# Editing a nanobody against a Chromobacterium DUF4440 protein

The surface covered by this nanobody belonged to a DUF4440 domain-containing protein from Chromobacterium. Helices and strands formed a patch of hydrophobic side chains mixed with charged ones, and the site extended onto loops rich in serine, alanine and proline.

Target sequence: MEDTDRLYRHLIDKEAALLTKAIRRDVAMLDRMIADDFLEFGASGTAFGKREVLQQLPAAEDGPAIHAQDFQARRLGEDVVQITFKSVRAPASSAPRYTLRSSIWRRRDNAWQMVFHQGTVTEPFAVV

Starting nanobody: EVQLLESGGGLVQPGGSLRLSCAASGFTFSRYDMSWVRQAPGKGPEWVSGIQAGTGSTYYARSVKGRFTISRDNSKNTLYLQMNSLRAEDTAVYYCARENWADYFIPVSDPFDYRGQGTLVTVSS

This is the structural model for those sequences.
């Protein structure tokens, strides 16, 4: 379905934008892109919601860039899309970290927001 | 309380070898990725080597690859660094460090949440 493919590209672009320094420092943009009932199960074994993100992420010092690849999107319901992808973060002061990632995006009042994210540490993969 | 106690440092001539040990306590050692980090006088910290908890995969900074070997013994809660072909530029305080994982939306400013007191390695003729 042509509209579905356009939706997938749109949501993948929103996911990728959330990796950028500009968006991560923009409280208003984070507030619009992340659902009020957002939940992350972090790769560190923590669980937290939107309040923690808005309090901590915009104020944080710049970290190493997150490279993301192998984005896939699939519609789980009329108003629900899952995005999966792979990421790697390689700070100069530690080993590279390879993560499998899943995000759930939900449409509400004609706006798509991320409602869930989970990362799972994995073996190294080929970086493209 | 988390404790990391390094040992095995000392004075060695260029081309020599040393083996560092790090005794860990106060946490489930086998669940954590671990690293060696060094700090030369007047310089910032430099990551040297790391080892993953689950897979045992090892990683090395380019400056030490082929000369240093990281290993761990989970039954003894001990991390090791075998250092061969030592050079003057390897002179530093070496720290055992527990890796701190940044999540997608919660950043960390320090990739390590605990470090020991360090052990001094001096490579000098």
């Amino acid at each position: 379905m042509e509209d579905t493919d356009r939706l997938y590209r749109h949501l993948i672009d929103k996911e990728a934008a959330l990796l950028t320094k500009a968006i991560r420092r923009d409280v208003a943009m984070l507030d619009r892109m992340i659902a009020d009932d957002f939940l992350e199960f972090g790769a560190s074994g923590t669980a937290f919601g939107k309040r923690e993100v808005l309090q901590q992420l915009p104020a944080a010092e710049d970290g190493p860039a997150i490279h993301a690849q192998d984005f896939q999107a699939r519609r789980l319901g009329e108003d629900v899309v899952q995005i999966t992808f792979k990421s790697v973060r390689a700070p100069a002061s530690s080993a590279p970290r390879y993560t499998l990632r899943s995000s759930i995006w939900r449409r509400r009042d004609n706006a798509w927001q991320m409602v869930f994210h989970q990362g799972t540490v994995t073996e190294p993969f080929a970086v493209v | 309380e988390v404790q990391l106690l390094e040992s095995g440092g000392g004075l060695v001539q260029p081309g020599g070898s040393l083996r560092l040990s790090c005794a860990a306590s106060g946490f489930t050692f086998s669940r954590y990725d671990m690293s060696w980090v060094r700090q030369a006088p007047g310089k910032g910290p430099e990551w040297v080597s790391g080892i993953q908890a689950g897979t045992g995969s090892t990683y090395y900074a380019r400056s030490v690859k082929g000369r240093f070997t990281i290993s761990r013994d989970n039954s003894k809660n001990t991390l090791y660094l075998q250092m061969n072909s030592l050079r003057a530029e390897d002179t530093a305080v070496y720290y055992c460090a527990r890796e701190n994982w940044a999540d997608y939306f919660i950043p960390v400013s320090d990739p390590f949440d605990y470090r020991g007191q360090g052990t001094l390695v001096t490579v000098s003729s």

The binder's CDR3 laid D103 through P107 across the patch, while its framework W47 and CDR2 residues S57 and Y59 met the target loops around S94 and E123. Each round edited the baseline, meaning the best design up to that point. All structures and outcomes were computed, not measured, and real binding may differ.

## Round 1: D103T and Y104G

Together, D103T and Y104G appeared to impair predicted binding severely. In the binder's CDR3, D103 had hydrogen-bonded to target S44 and T46 and to the backbone of A43 and S44, despite lying near the like charge of target E40. Binder Y104 had rested against target L19, F85, R101 and H117 and hydrogen-bonded to E15.

The edited nanobody could not be placed reliably on the target. Glycine has no side chain and threonine lacks the carboxylate, so either edit could have been responsible. The starting design remained the baseline.

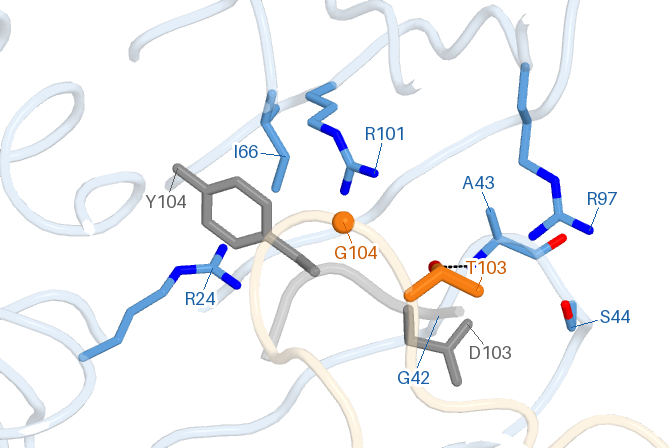
D103T and Y104G, with old side chains in gray, new ones in orange and target residues, including R24, A43, S44 and R101, in blue. The close-ups each come from a single predicted structure, whose polar contacts are dashed; the text follows the consensus of the predictions, so the two can differ.

## Round 2: Y104F

For Y104F, the call was weaker predicted binding than the baseline. Phenylalanine kept the aromatic ring but lacked the hydroxyl suited to hydrogen bonding with target E15. No dependable bound arrangement emerged, so the new contacts were unknown. The hydroxyl may have helped seat CDR3 in this particular design, and tyrosine stayed.

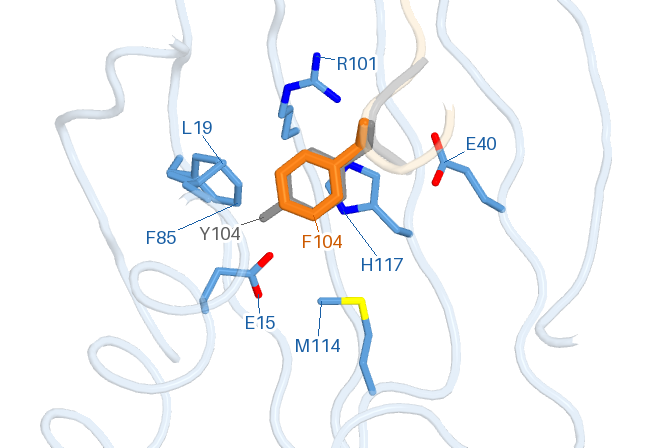
Y104F among target E15, L19, F85, R101 and H117.

## Round 3: F105E

Basically, F105E pushed predicted binding far downward. Binder F105 had nestled among target L18, I34, F38, V53, L57 and M114, with a backbone hydrogen bond to E40. With glutamate there, the nanobody's position became uncertain. Burying a carboxylate among hydrocarbon side chains, close to another acid, is costly and probably explained the loss. The edit was dropped.

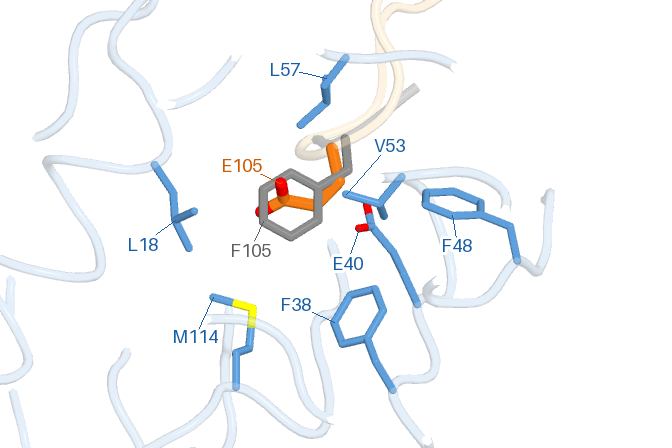
F105E with target L18, F38, E40, V53, L57 and M114.

## Round 4: F105I

F105I appeared to weaken modelled binding greatly. Isoleucine preserved the hydrophobic character that faced target F38, V53 and L57, yet it gave no convincing complex. Hydrophobicity alone therefore seemed insufficient: a smaller, beta-branched side chain probably could not fill the space as a flat ring did. The binder kept F105.

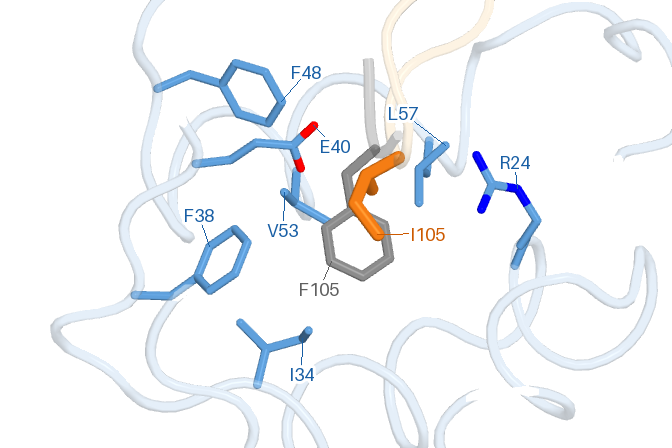
F105I with target I34, F38, F48, V53 and L57.

## Round 5: N100R and A102S

The call on N100R with A102S was much stronger predicted binding than the baseline. Both original CDR3 residues had made backbone hydrogen bonds to target R97. Afterwards, binder R100 only grazed target R97, and binder S102 only grazed target R89.

These sparser contacts did not explain the gain, and neither edit could be credited separately. Both were carried into the new baseline.

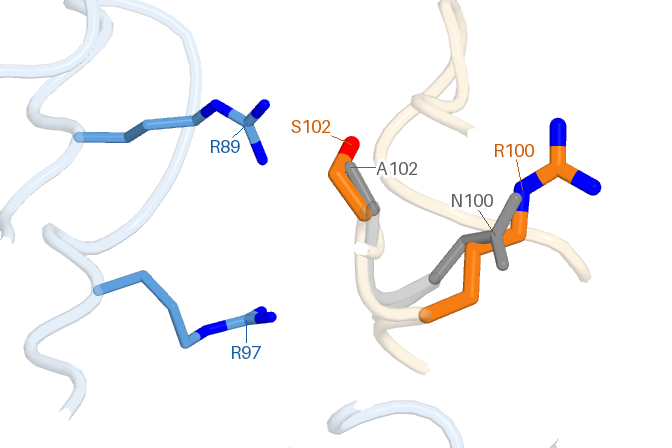
N100R and A102S beside target R89 and R97.

## Round 6: P107I

Basically, P107I moved expected binding upward. The CDR3 proline had lain against target L57 and A60. Isoleucine retained only A60, but nearby binder F105 gained contact with target R24. Because proline restricts the backbone, replacing it may have let the loop settle more comfortably around F105. P107I joined N100R and A102S in the baseline.

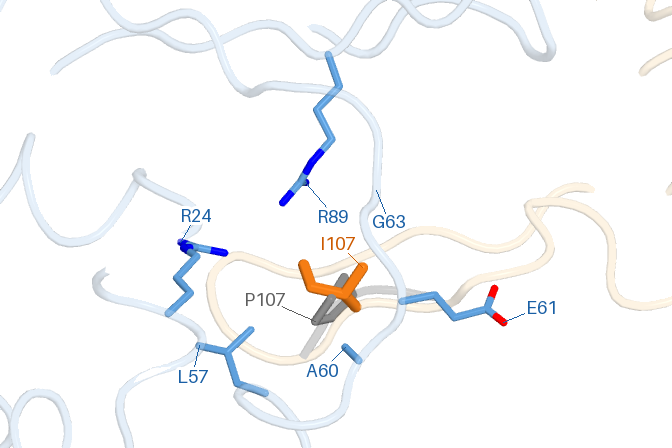
P107I with target R24, L57, A60 and E61.

## Round 7: S109K

S109K appeared to have essentially no effect on predicted binding. The CDR3 serine had scarcely reached E61 in a target loop, whereas lysine lay against it and formed a salt bridge. Charge pairs often repay little more than the cost of shedding water and ordering a flexible side chain, which may have been the case here. The edit was not kept.

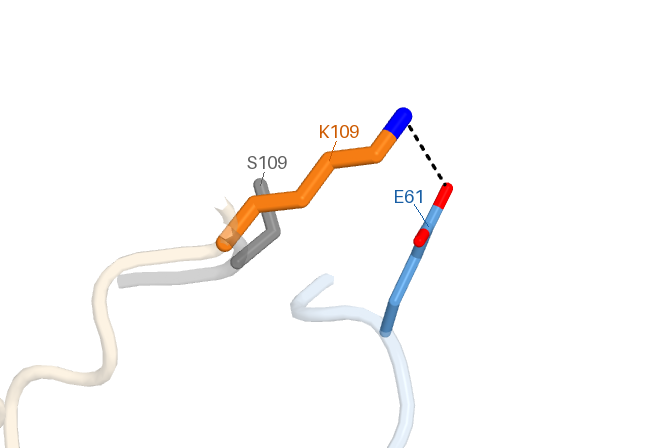
S109K beside target E61.

## Round 8: T55D and S102D

For T55D with S102D, predicted binding was far weaker than the baseline. In CDR2, T55 had leaned on target E123, while D55 met target P124 instead. In CDR3, D102 replaced serine's faint contact with target R89 by a salt bridge.

Elsewhere, binder Q52 and R100 gained hydrogen bonds to target P96 and R97, respectively, but binder Y59, I106 and F112 lost their respective contacts with target P124, E52 and S94. The new polar contacts may have come at the expense of the wider fit. This round alone could not divide the blame, and both edits were discarded.

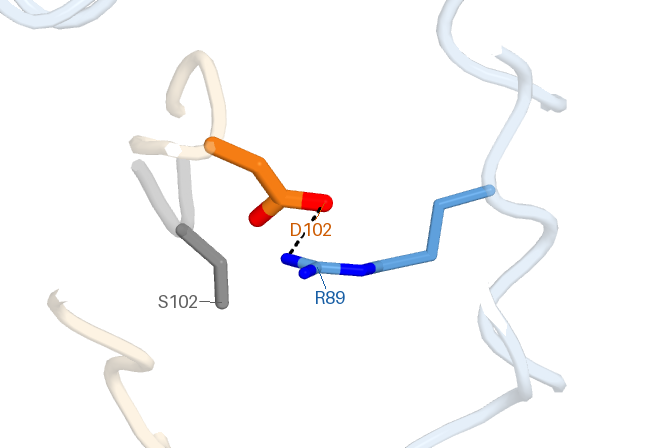
S102D beside target R89.

## Round 9: A53G and S109K

Basically, A53G with S109K left computed binding where it was. Position 53 in the binder's CDR2 made no lasting target contact as either alanine or glycine. Binder K109 also found no steady partner, where serine had brushed target E61, suggesting that the earlier salt bridge was easily given up. The baseline did not change.

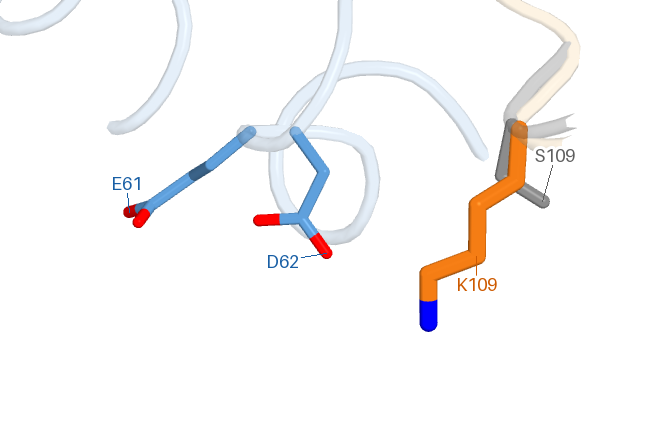
S109K with target E61 and D62.

## Round 10: I106P and I107Y

I106P and I107Y together appeared to damage predicted binding badly. Binder I106 had sat against target F48, E52 and Q56, and binder I107 against target A60. The variant had no trustworthy placement. Proline might have distorted the backbone beside binder F105, or tyrosine might have been too bulky, but the pair could not distinguish these possibilities. Both isoleucines stayed.

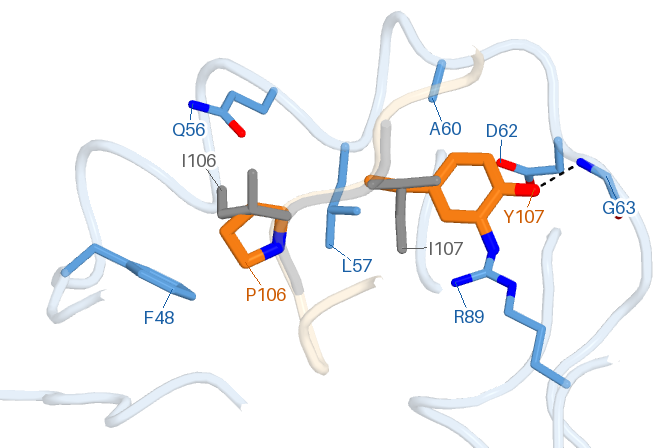
I106P and I107Y with target F48, Q56, L57 and A60.

## Round 11: W101Q and Y104F

The call on W101Q with Y104F was predicted binding about level with the baseline. Binder W101 had covered target A43, S44, R97 and V121; glutamine kept S44 and R97 and added a hydrogen bond to the latter. Binder F104 lost the hydrogen bond to target E15 and the contact with M114, but preserved tyrosine's other contacts. Binder F105 exchanged target R24 for F48.

The hydroxyl whose removal hurt in round 2 was thus dispensable here. Either the improved baseline or W101Q could have compensated. Neither edit was carried forward.

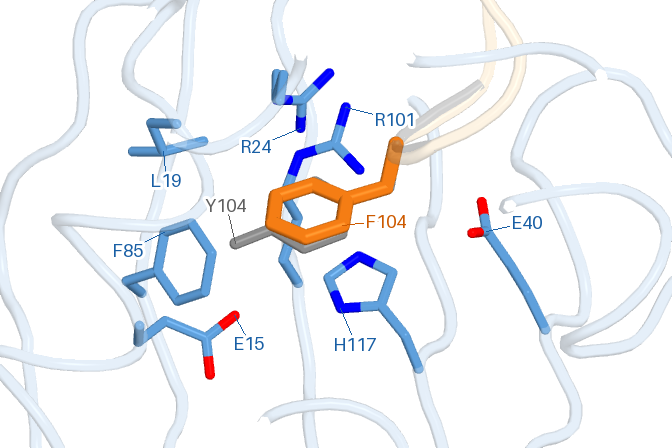
Y104F among target E15, L19, R24, F85 and H117.

## Round 12: T55S and F112M

Basically, T55S with F112M drove modelled binding steeply downward. Binder T55 had rested on target E123, which serine hardly reached. Binder F112 had rested on target S94, whereas methionine only skimmed S93 and S94, and binder P111 lost S94 as well. Looser packing against these target loops was a plausible cause, though neither edit was isolated. Both were dropped.

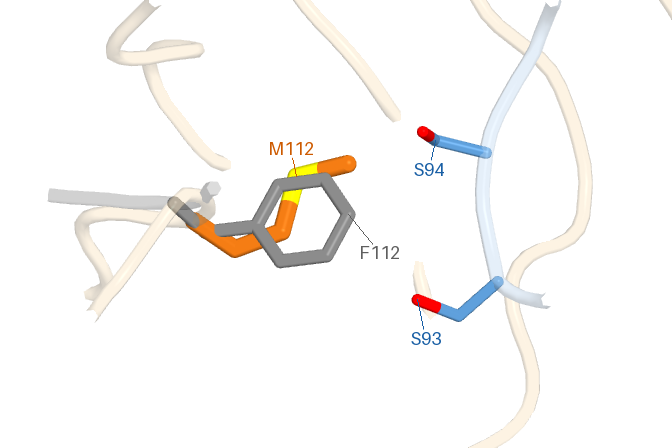
F112M beside target S93 and S94.

## Round 13: S102V and S109K

S102V with S109K appeared to reduce predicted binding sharply. Binder V102 made only glancing contact with target A43, R89 and R97, where serine had brushed R89, and binder K109 again formed a salt bridge with target E61.

Since S109K alone had been neutral on this baseline, valine was the likelier cause. Its branched, nonpolar side chain may have suited the loop poorly, although the contacts showed no clear reason. Neither edit was retained.

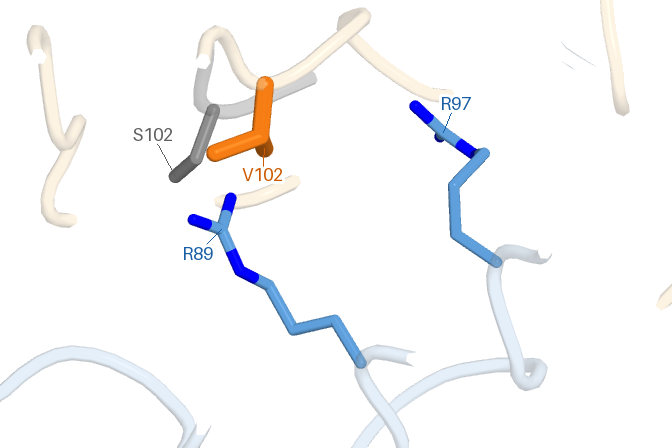
S102V beside target R89 and R97.

## Round 14: S102D

For S102D alone, the call was far weaker predicted binding than the baseline. In place of serine's light touch on target R89, aspartate formed salt bridges with R89 and R97, and binder R100 gained a backbone hydrogen bond to target R97.

These seemingly favorable contacts did not account for the loss. One possibility was that the site accommodated little beyond alanine or serine, whatever the charge. The result also showed that S102D could produce a large drop like that of round 8 without T55D. Serine stayed.

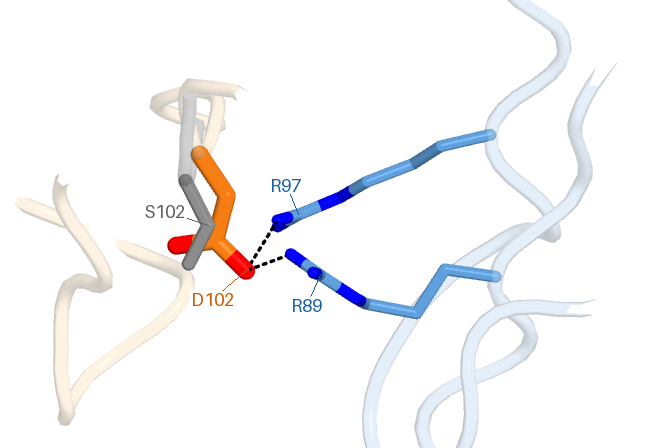
S102D with target R89 and R97.

## Round 15: S102F and I106M

Basically, S102F with I106M sent expected binding a long way down. Binder F102 pressed against target P64 and R89, the latter only lightly touched by serine. Binder M106 kept isoleucine's contacts with target F48 and Q56 but lost E52. Farther away, binder Y59 lost target P124, and binder P111 and F112 lost target S94.

A bulky ring at binder position 102 may have shifted the nanobody, in line with the other larger residues tried there, but methionine could also have contributed. The baseline stood.

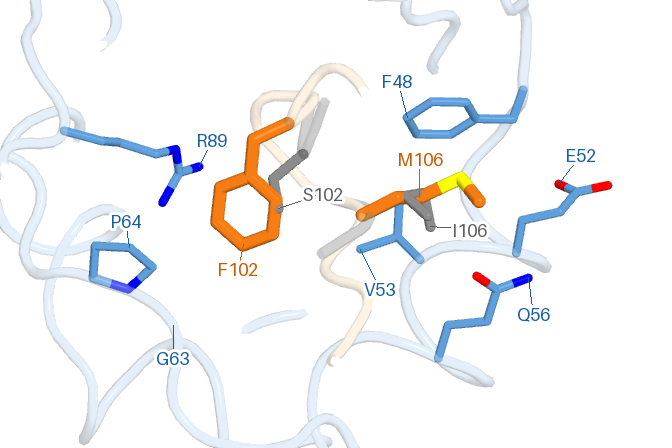
S102F and I106M with target F48, E52, Q56, P64 and R89.

## Round 16: E99Y

E99Y appeared to impair computed binding heavily. In the baseline, E99 near the start of CDR3 had formed a salt bridge with target R97; tyrosine gave this up and lay against target S94. Binder P111 and F112 lost that serine, with F112 moving to target S93. Binder Y59 lost target P124, while binder Q52 gained a hydrogen bond to the backbone of target P96.

Both the missing charge pair and crowding by the new ring were plausible causes. Glutamate was kept.

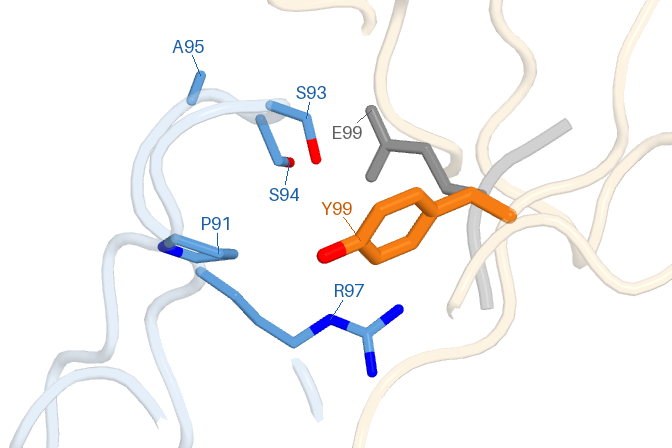
E99Y with target S93, S94, A95 and R97.

## Round 17: D33K

With D33K, predicted binding came out far below the baseline. D33 in CDR1 had made marginal contact with target R97, and lysine made similarly marginal contact with target A95. Binder W47, however, lost target A95, and binder Y59 lost target P96 and P124. A longer, positive side chain near target R97 may have pushed this side of the interface apart. The edit was rejected.

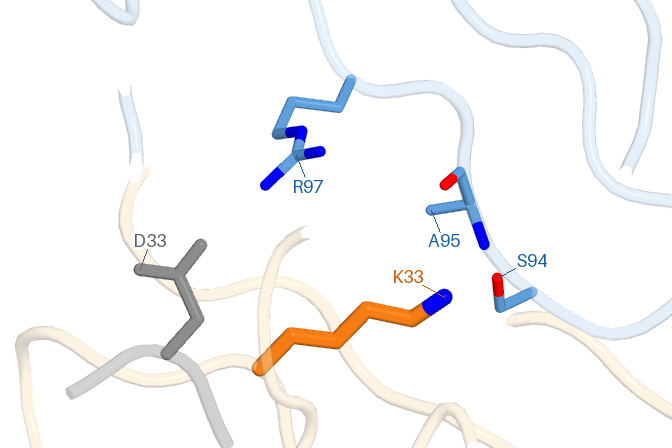
D33K with target S94, A95 and R97.

## Round 18: F105V and I106A

Basically, F105V with I106A pulled predicted binding sharply downward. Binder F105 had occupied the hydrophobic cluster around target F38, V53 and L57, with binder I106 alongside on target F48, E52 and Q56. Shrinking both left no reliable picture of the complex. Lost hydrophobic packing was the likely cause, consistent with round 4, although each edit's share was unknown. Neither was adopted.

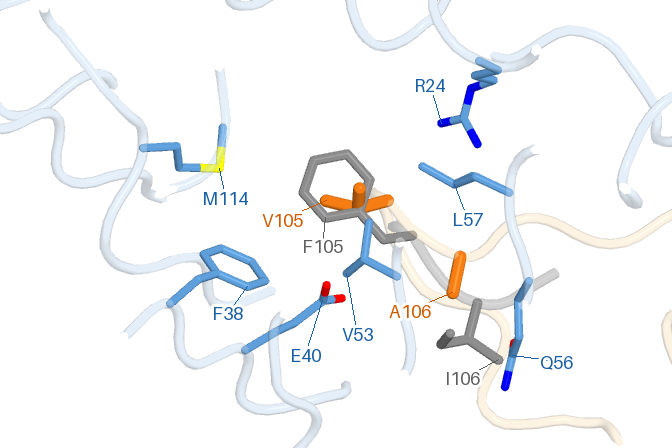
F105V and I106A with target F38, V53, Q56, L57 and M114.

## The resulting design and the target's preferences

The best design was the baseline reached in round 6, carrying N100R, A102S and P107I. It was predicted to bind far better than the start, and its interface was modelled with confidence.

Final nanobody: EVQLLESGGGLVQPGGSLRLSCAASGFTFSRYDMSWVRQAPGKGPEWVSGIQAGTGSTYYARSVKGRFTISRDNSKNTLYLQMNSLRAEDTAVYYCARERWSDYFIIVSDPFDYRGQGTLVTVSS

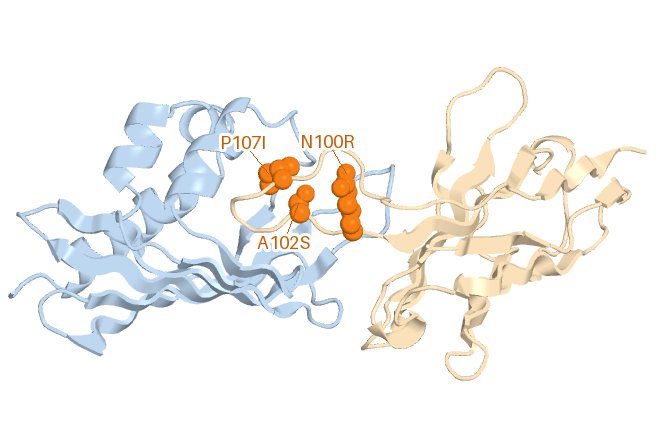
The whole final complex, with the target in pale blue, the binder in pale orange and the side chains changed by N100R, A102S and P107I as orange spheres.

The predictions favored an interface carried by binder positions 103 to 107. They preferred phenylalanine at 105 for the target's hydrophobic cluster, with isoleucines at 106 and 107. They also favored keeping the hydrogen-bonding D103 together with an aromatic ring at 104, where tyrosine was the safer choice.

Near target R89 and R97, the predictions favored binder R100 paired with a small serine at 102, and acidic side chains at binder 33 and 99. Binder W47, T55, Y59, P111 and F112 supplied packing against the target loops, and losses there repeatedly accompanied weaker predicted binding. Binder positions 53, 101 and 109 tolerated the edits tried, in at least one combination each, without gain.

The binder changes to avoid, on these predictions, were a charged or smaller residue at 105, a side chain larger than serine at 102, lysine at 33 and tyrosine at 99. Added salt bridges at 102 and 109 brought no predicted benefit, so matching a nearby target charge was not reason enough for an edit.